# Side-chain replacements in a nanobody designed against TsaE

Target, the bacterial tRNA threonylcarbamoyladenosine biosynthesis protein TsaE: MSVITHTPEETEAFAAQAAKQLSPGDLIACRGGMGAGKTAFARGLAKGLGLKDRVSSPTFSLVHEYTQGPLPLYHFDMYRIDGFEELYSTGFFDYLEQDGVLLVEWSENIADALPENAIILEILSIDETTREIHLEGGPF

Starting nanobody, numbered sequentially: EVQLVESGGGLVQAGGSLRLSCVASGIILDIHWMAWYRQPPGNERDWVATIYRKSENYADSVKGRFTVSRDNAKNTLYLQMNSLEPEDTATYYCWDVKERIWGQGTLVTVSS

This is the structural model for those sequences.
Amino acid sequence: MSVITHTPEETEAFAAQAAKQLSPGDLIACRGGMGAGKTAFARGLAKGLGLKDRVSSPTFSLVHEYTQGPLPLYHFDMYRIDGFEELYSTGFFDYLEQDGVLLVEWSENIADALPENAIILEILSIDETTREIHLEGGPF
Amino acid sequence: EVQLVESGGGLVQAGGSLRLSCVASGIILDIHWMAWYRQPPGNERDWVATIYRKSENYADSVKGRFTVSRDNAKNTLYLQMNSLEPEDTATYYCWDVKERIWGQGTLVTVSS
Repeated sequence: MSVITHTPEETEAFAAQAAKQLSPGDLIACRGGMGAGKTAFARGLAKGLGLKDRVSSPTFSLVHEYTQGPLPLYHFDMYRIDGFEELYSTGFFDYLEQDGVLLVEWSENIADALPENAIILEILSIDETTREIHLEGGPF
Repeated sequence: EVQLVESGGGLVQAGGSLRLSCVASGIILDIHWMAWYRQPPGNERDWVATIYRKSENYADSVKGRFTVSRDNAKNTLYLQMNSLEPEDTATYYCWDVKERIWGQGTLVTVSS
């Protein structure tokens, strides 16, 4: 599916609605990374999953765990991942086994490790506040 | 059909303890994310705790006082509530995340 959003709040609202269709074990593979649209999307996902955690970018931590709700969200930034050994050390495969929801930025850096049924996300900047969001796979 | 039936609620003095049960049918609890919620009088349902296999997560307001667990042989989810406070007064519900199903609820009243 595709949508155009004109504010970060619209991006959050779209992600919150999308989150209601997610199931335990779903992984959202985002192409690319860091941008206001992706933080807004992650915040929306957390809200829609019923999580009360404060959402921020995991750029320096590689992974943020949002667990203050019925189904955890594990948010990865794979920008700096180079090879299987480094990916393994993040604990990524342990998180996959937990059947929570995963959001993976820069997912192209770990393409060979993504599950076959990963949901593909692209967020394209049209202007400062306008995003074109593509979401494909799973319930979409 | 999937059903969740809560029990074990009642009236208890502040500082006391209760153990709630949620008996499941139509699913195998061990492989589902299961949650406890509570609805205080006049308020919306609030998340309390979640369990999946070896993973347990708690709302800040109940950490250290409440423990979620399950007995796979009985297909039953438990919530052990200790050091109860008047603010814990609510109807407690179990929730299956995958099936999106609630139980009927069990009322807990904590008097001062």

The site centred on the target loop Thr67–Pro72, flanked by Pro24 and the polar stretch Glu97–Asp99. All structures and outcomes were computed, so every statement about binding is a prediction rather than a measurement. Each round altered the best binder so far, called the parent.

1. Tyr52Gly, Ser55Ile and Arg100Lys were combined. Tyr52 had contacted target Gln98 and Asp99, Ser55 had no stable partner, and Arg100 had hydrogen-bonded to the target backbone at Lys20 and Leu22. The modelled interface improved, and all three were kept. Ile55 lay against target Gln98, while Gly52 and Lys100 made little or no contact. Removing the ring may have let CDR2 settle differently, but no replacement was tested alone.

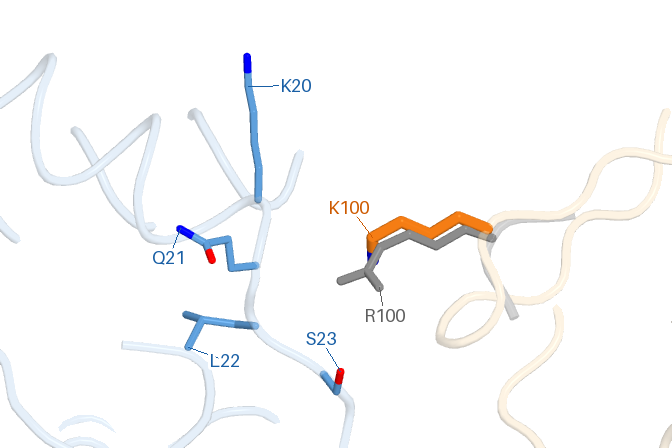
Arg100Lys beside target Lys20–Ser23, with the old side chain gray, the new one orange and target residues blue. Here and below, any dashes link polar atoms that lie close in one sampled model; the description keeps to bonds found in a majority of the models.

2. Lys54His and Lys98Trp replaced lysines that formed a salt bridge with target Glu97 and grazed target Ser23, respectively. The pair was computed to be unfavorable and was dropped. His54 only brushed Glu97 and Trp98 found no new partner, suggesting an uncompensated loss of charge pairing.

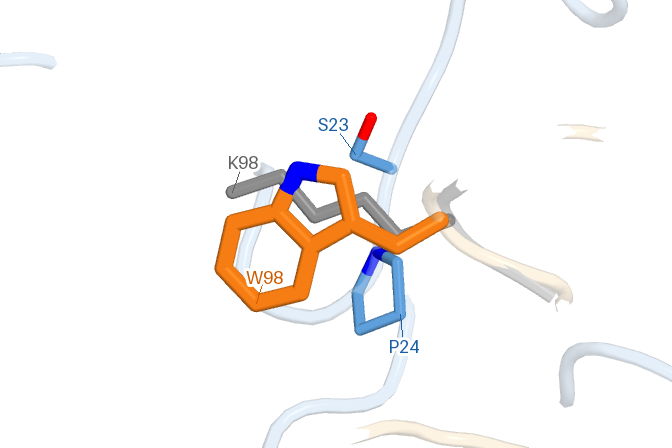
Lys98Trp beside target Ser23 and Pro24.

3. Thr50Met replaced a CDR2 residue that rested on target Pro70 and hydrogen-bonded to its backbone. The modelled interface deteriorated sharply, and the parent stood. Methionine kept the packing but lost the bond, and binder Tyr58 and Asp60 lost their backbone bonds to target Gln68. A long nonpolar chain probably fitted poorly against this loop.

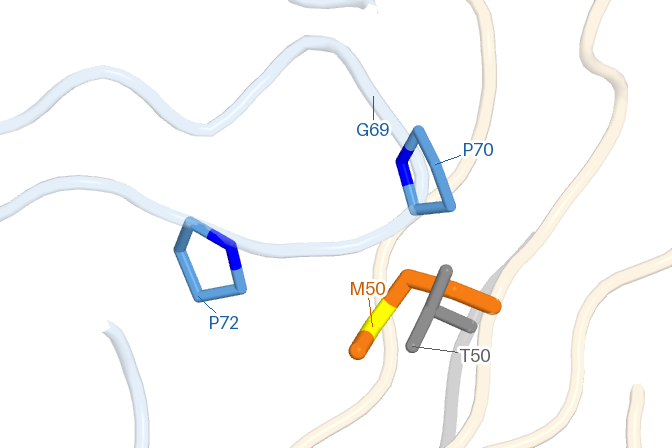
Thr50Met beside target Gly69, Pro70 and Pro72.

4. Arg53His changed a CDR2 residue that bonded to the backbone of target Glu97 and formed a salt bridge with target Asp99. The computed effect was neutral, so arginine stayed. His53 hydrogen-bonded to Asp99, perhaps offsetting the lost contacts.

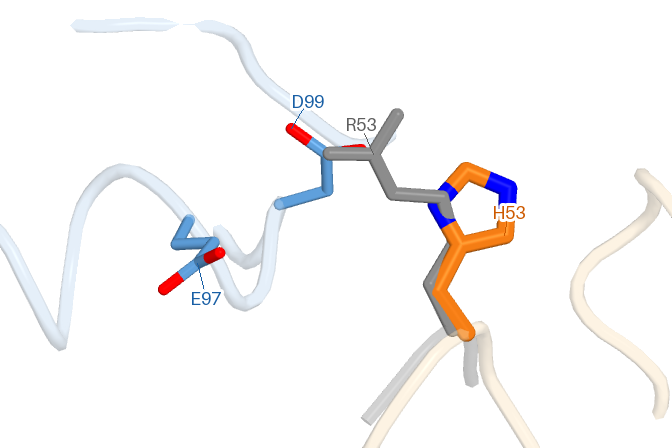
Arg53His beside target Glu97 and Asp99.

5. Met34Ile altered a CDR1 residue with no lasting target contact. It was computed to be favorable and entered the parent. Ile34 also lacked a partner, but binder Trp95 now met target Pro70, while binder Arg53 stopped packing against target Asp99. The branched side chain may have acted indirectly, through the nanobody's internal packing.

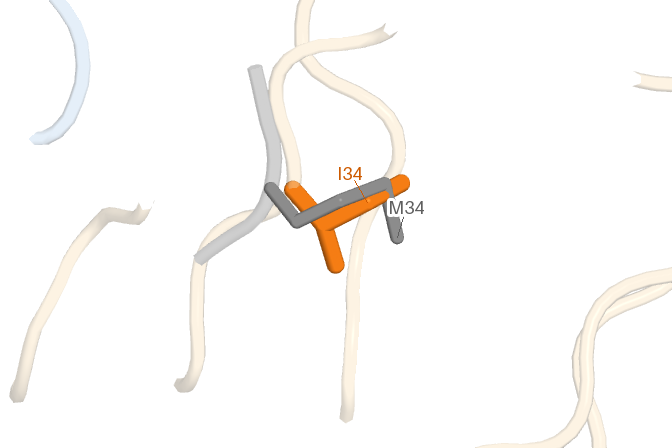
Met34Ile, with no target residue near enough to draw.

6. Arg53Lys exchanged the residue paired with target Asp99. The modelled interface was essentially unchanged, and the parent was retained. Lys53 lay against Asp99 and preserved the salt bridge, so either cation appeared adequate.

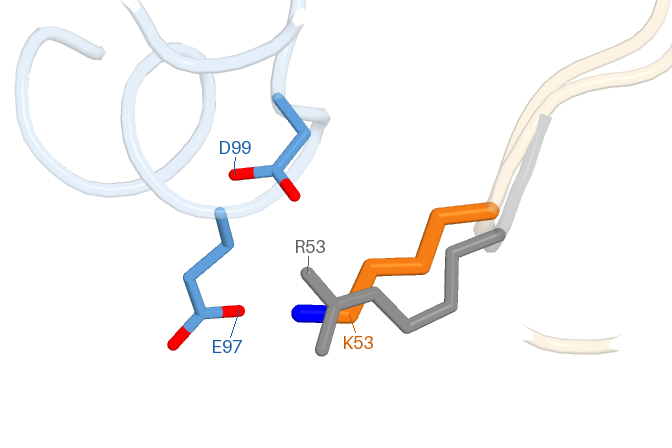
Arg53Lys beside target Glu97 and Asp99.

7. Val97Lys replaced a CDR3 residue nestled against target Pro24 and Leu71. It was computed to be strongly unfavorable and was discarded. Lysine traded that packing for a bond to the backbone of target Leu22, and binder Tyr37 and Trp95 lost contact with target Pro70. New bonds from binder Asn57 to the central loop apparently could not repay placing a charge on a nonpolar patch.

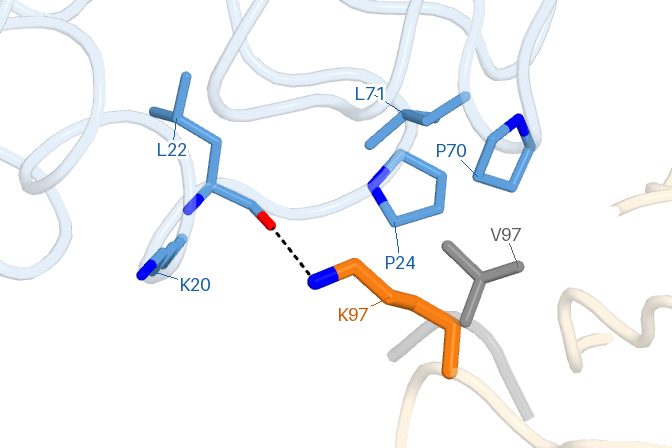
Val97Lys among target Leu22, Pro24, Pro70 and Leu71.

8. Ala59Tyr enlarged a CDR2 residue that grazed target Gln68. The modelled interface held level, and alanine stayed. Tyrosine likewise only skimmed Gln68, suggesting a peripheral position with room to spare.

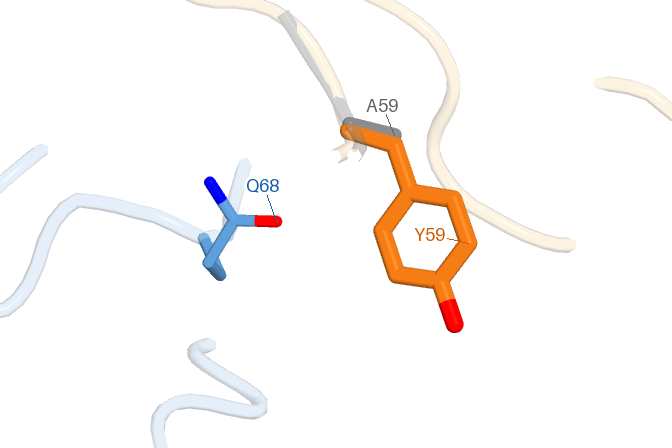
Ala59Tyr beside target Gln68.

9. Ala35Ile, in CDR1, accompanied Ala59Tyr; the alanines had lightly touched target Pro70 and Gln68, respectively. The modelled interface deteriorated, and neither was kept. Ile35 pressed against Pro70 while binder Tyr37 and Trp95 lost it, and Tyr59 had no stable partner. Because Ala59Tyr alone had been neutral, crowding by isoleucine was the likelier cause.

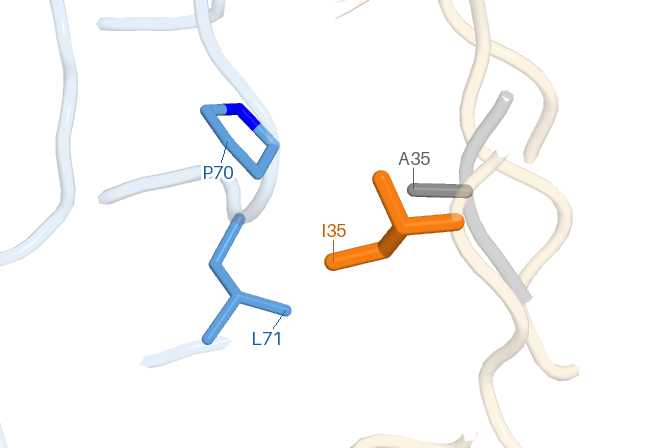
Ala35Ile beside target Pro70 and Leu71.

10. Thr50Ile and Lys98Met replaced the threonine bonded to target Pro70 and a lysine skimming target Ser23 and Pro24. The pair was computed to be strongly unfavorable and was set aside. Ile50 and Met98 rested on Pro70 and Pro24, respectively, but the backbone bond was gone. As in round 3, its loss was a plausible cause.

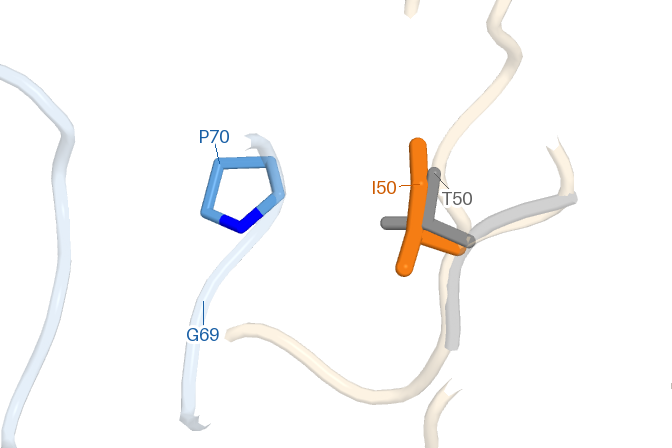
Thr50Ile beside target Gly69 and Pro70.

11. Ile55Val shortened a side chain lying against target Pro72 and Gln98, while Tyr58Gln changed a residue whose backbone bonded to target Gln68. The computed result was neutral, leaving the parent in place. Val55 retained Gln98, and Gln58 kept the backbone bond, which presumably did not need a ring.

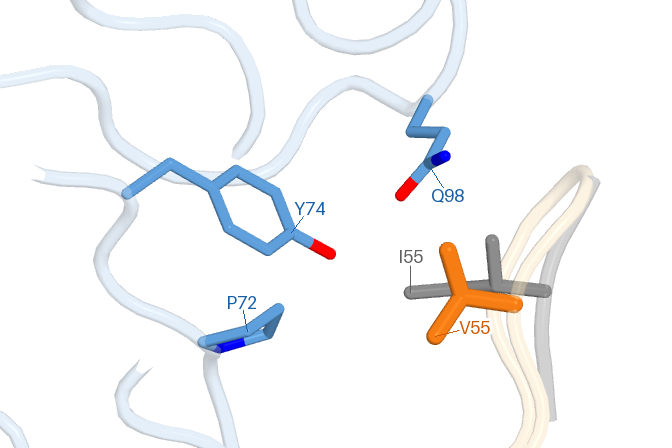
Ile55Val beside target Pro72, Tyr74 and Gln98.

12. Asn57Arg and Ala59Asp put charges into CDR2, where Asn57 had brushed target Thr67 and Pro72, and Ala59 target Gln68. The modelled interface deteriorated, so both were dropped. Arg57 met Thr67 and hydrogen-bonded to target Tyr74, and Asp59 formed a salt bridge with target Lys52. However, binder Tyr58 and Asp60 lost their backbone bonds to Gln68, which may have outweighed those gains.

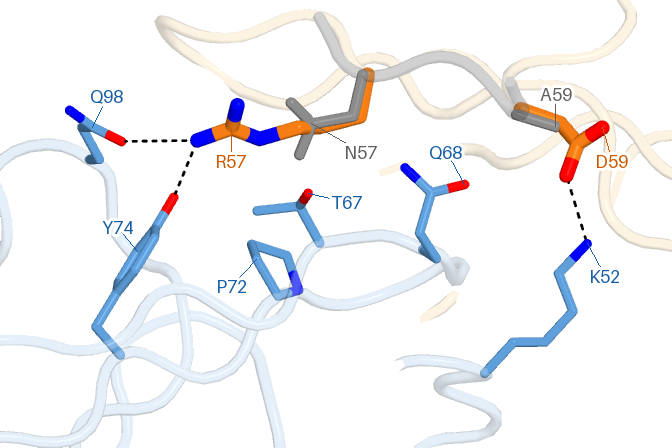
Asn57Arg and Ala59Asp among target Lys52, Thr67, Gln68 and Tyr74.

13. Ile31Asp and Trp33Leu altered CDR1. Ile31 had no stable partner, whereas Trp33 spanned target Pro24, Leu71, Pro72 and Asp99. The pair was computed to be favorable and was carried forward. Asp31 stayed free, Leu33 kept only Pro24 and Leu71, and binder Arg53 lost its salt bridge. Binder Ala35 and Val97 now packed against target Pro70, and binder Asn57 against target Thr67. The smaller leucine may have allowed closer seating, although its effect was not separated from that of Asp31.

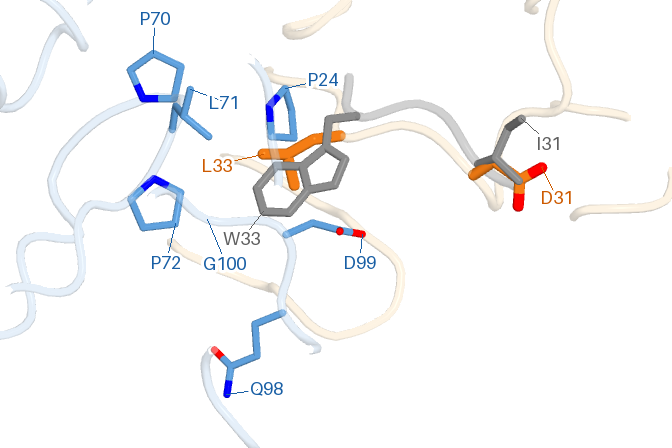
Trp33Leu and Ile31Asp, with target Pro24, Pro70–Pro72 and Gln98–Gly100.

14. Leu29Ile changed a residue outside the interface, and Trp95Leu one resting on target Pro70. The modelled interface showed little net change, and neither was adopted. Neither new residue held a target contact, while binder Lys100 bonded to the backbone of target Lys20. The tryptophan's contact therefore seemed dispensable in this parent.

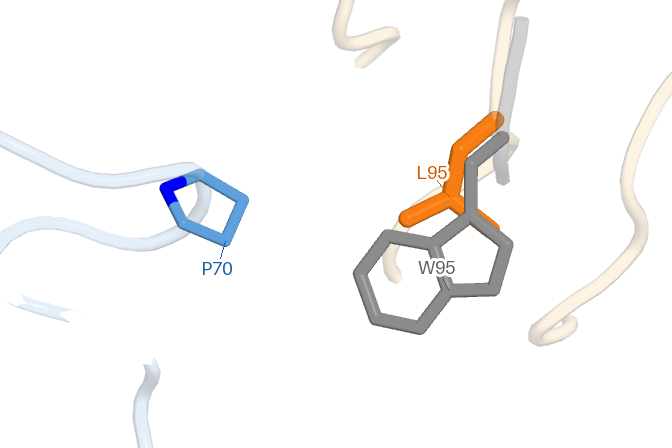
Trp95Leu beside target Pro70.

15. Ala59Tyr was repeated in the current parent, where alanine still grazed target Gln68. It was again computed to be neutral and was not kept. Tyrosine remained marginal, and a new hydrogen bond from binder Asp60 to Gln68 brought no evident benefit.

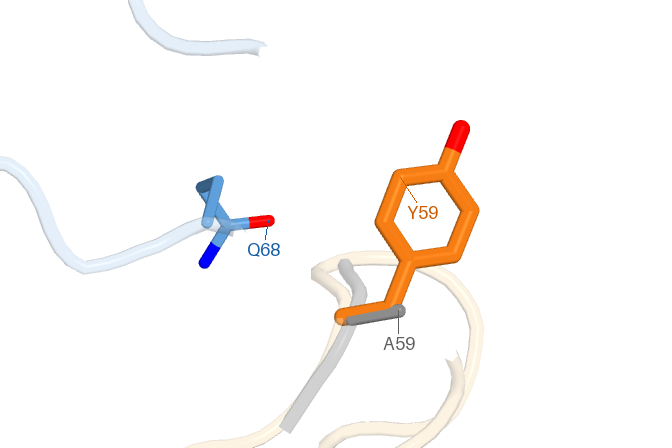
Ala59Tyr near target Gln68.

16. Thr50Asn and Ala59Tyr replaced the residues bonded to target Pro70 and brushing target Gln68, respectively. The modelled interface held steady, and the parent remained. Asn50 hydrogen-bonded to the target backbone at Gly69 and Pro70, while Tyr59 leaned on target Lys52. A small polar side chain apparently could stand in for threonine.

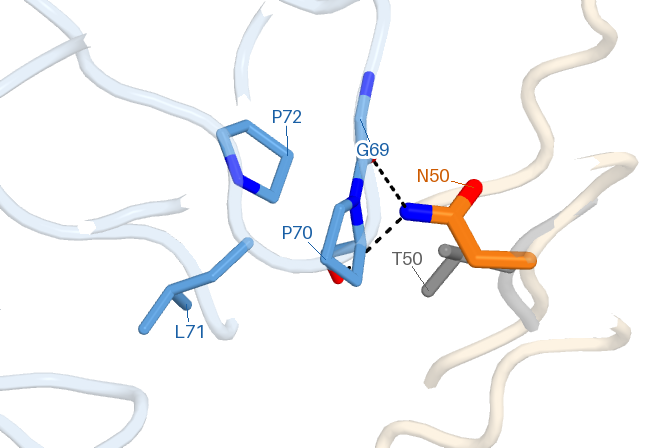
Thr50Asn beside target Gly69–Pro72.

17. Ile28Asn and Leu29Ile in CDR1, with Glu56Thr in CDR2, changed residues lacking stable target contacts. The set was computed to be neutral and was not retained. The new residues also found no partners, consistent with positions outside the interface.

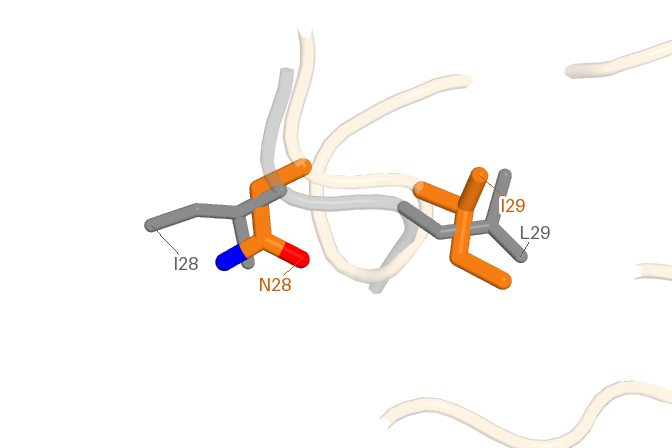
Ile28Asn and Leu29Ile, with no target residue near enough to draw.

18. Thr50Val, Tyr58Asn and Lys98Tyr replaced residues contacting target Pro70, Gln68 and Pro24, respectively. The modelled interface deteriorated, and the parent stood. Asn58 and Tyr98 preserved the earlier contacts, whereas Val50 touched Pro70 without bonding to it. Since valine resembles threonine in shape, the missing hydroxyl was the likely cause, though it was not isolated.

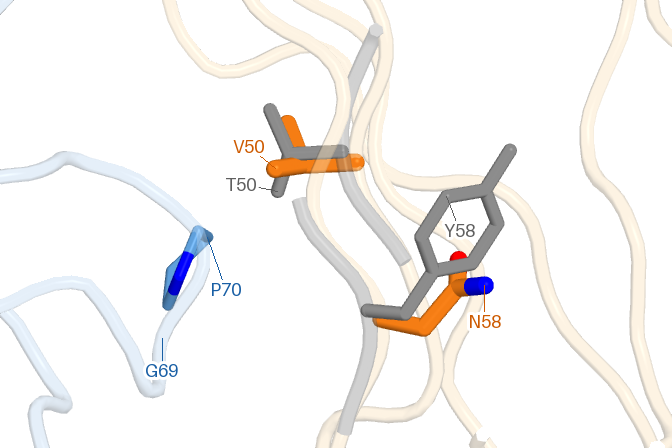
Thr50Val and Tyr58Asn, with target Gly69 and Pro70.

The best design came from round 13 and carried Ile31Asp, Trp33Leu, Met34Ile, Tyr52Gly, Ser55Ile and Arg100Lys. Its interface was predicted with confidence and computed to be far more favorable than the starting one.

Final sequence: EVQLVESGGGLVQAGGSLRLSCVASGIILDDHLIAWYRQPPGNERDWVATIGRKIENYADSVKGRFTVSRDNAKNTLYLQMNSLEPEDTATYYCWDVKEKIWGQGTLVTVSS

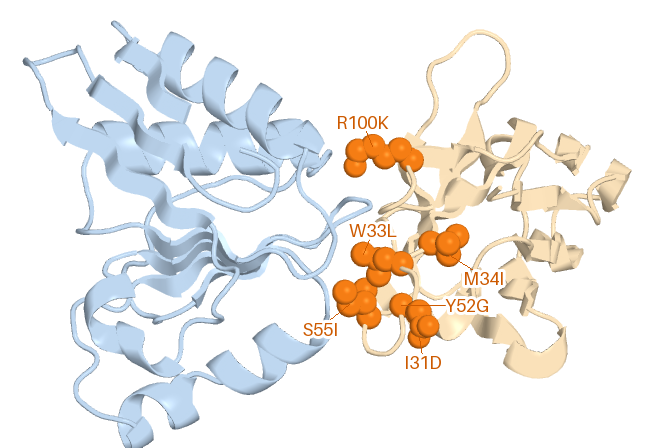
The final complex, with the target pale blue, the binder pale orange and side chains that differ from the start as orange spheres.

Overall, the predictions favored compact nonpolar side chains (binder Leu33, Ala35 and Val97) over target Pro24, Pro70 and Leu71, with framework Tyr37 and Trp47 also against Pro70. They favored a small hydrogen-bonding residue, threonine or asparagine, at binder position 50, and intact backbone bonds from binder positions 58 and 60 to target Gln68. At the edge, the preferred design paired binder Lys54 with target Glu97 and laid Ile55 against target Pro72 and Gln98, while binder Ile34 helped without direct contact.

The predictions disfavored nonpolar residues at binder position 50, lysine at 97 and, less certainly, bulk at 35 or loss of the charge at 54. Added contacts did not help when they came at the expense of the fit around the target's central loop.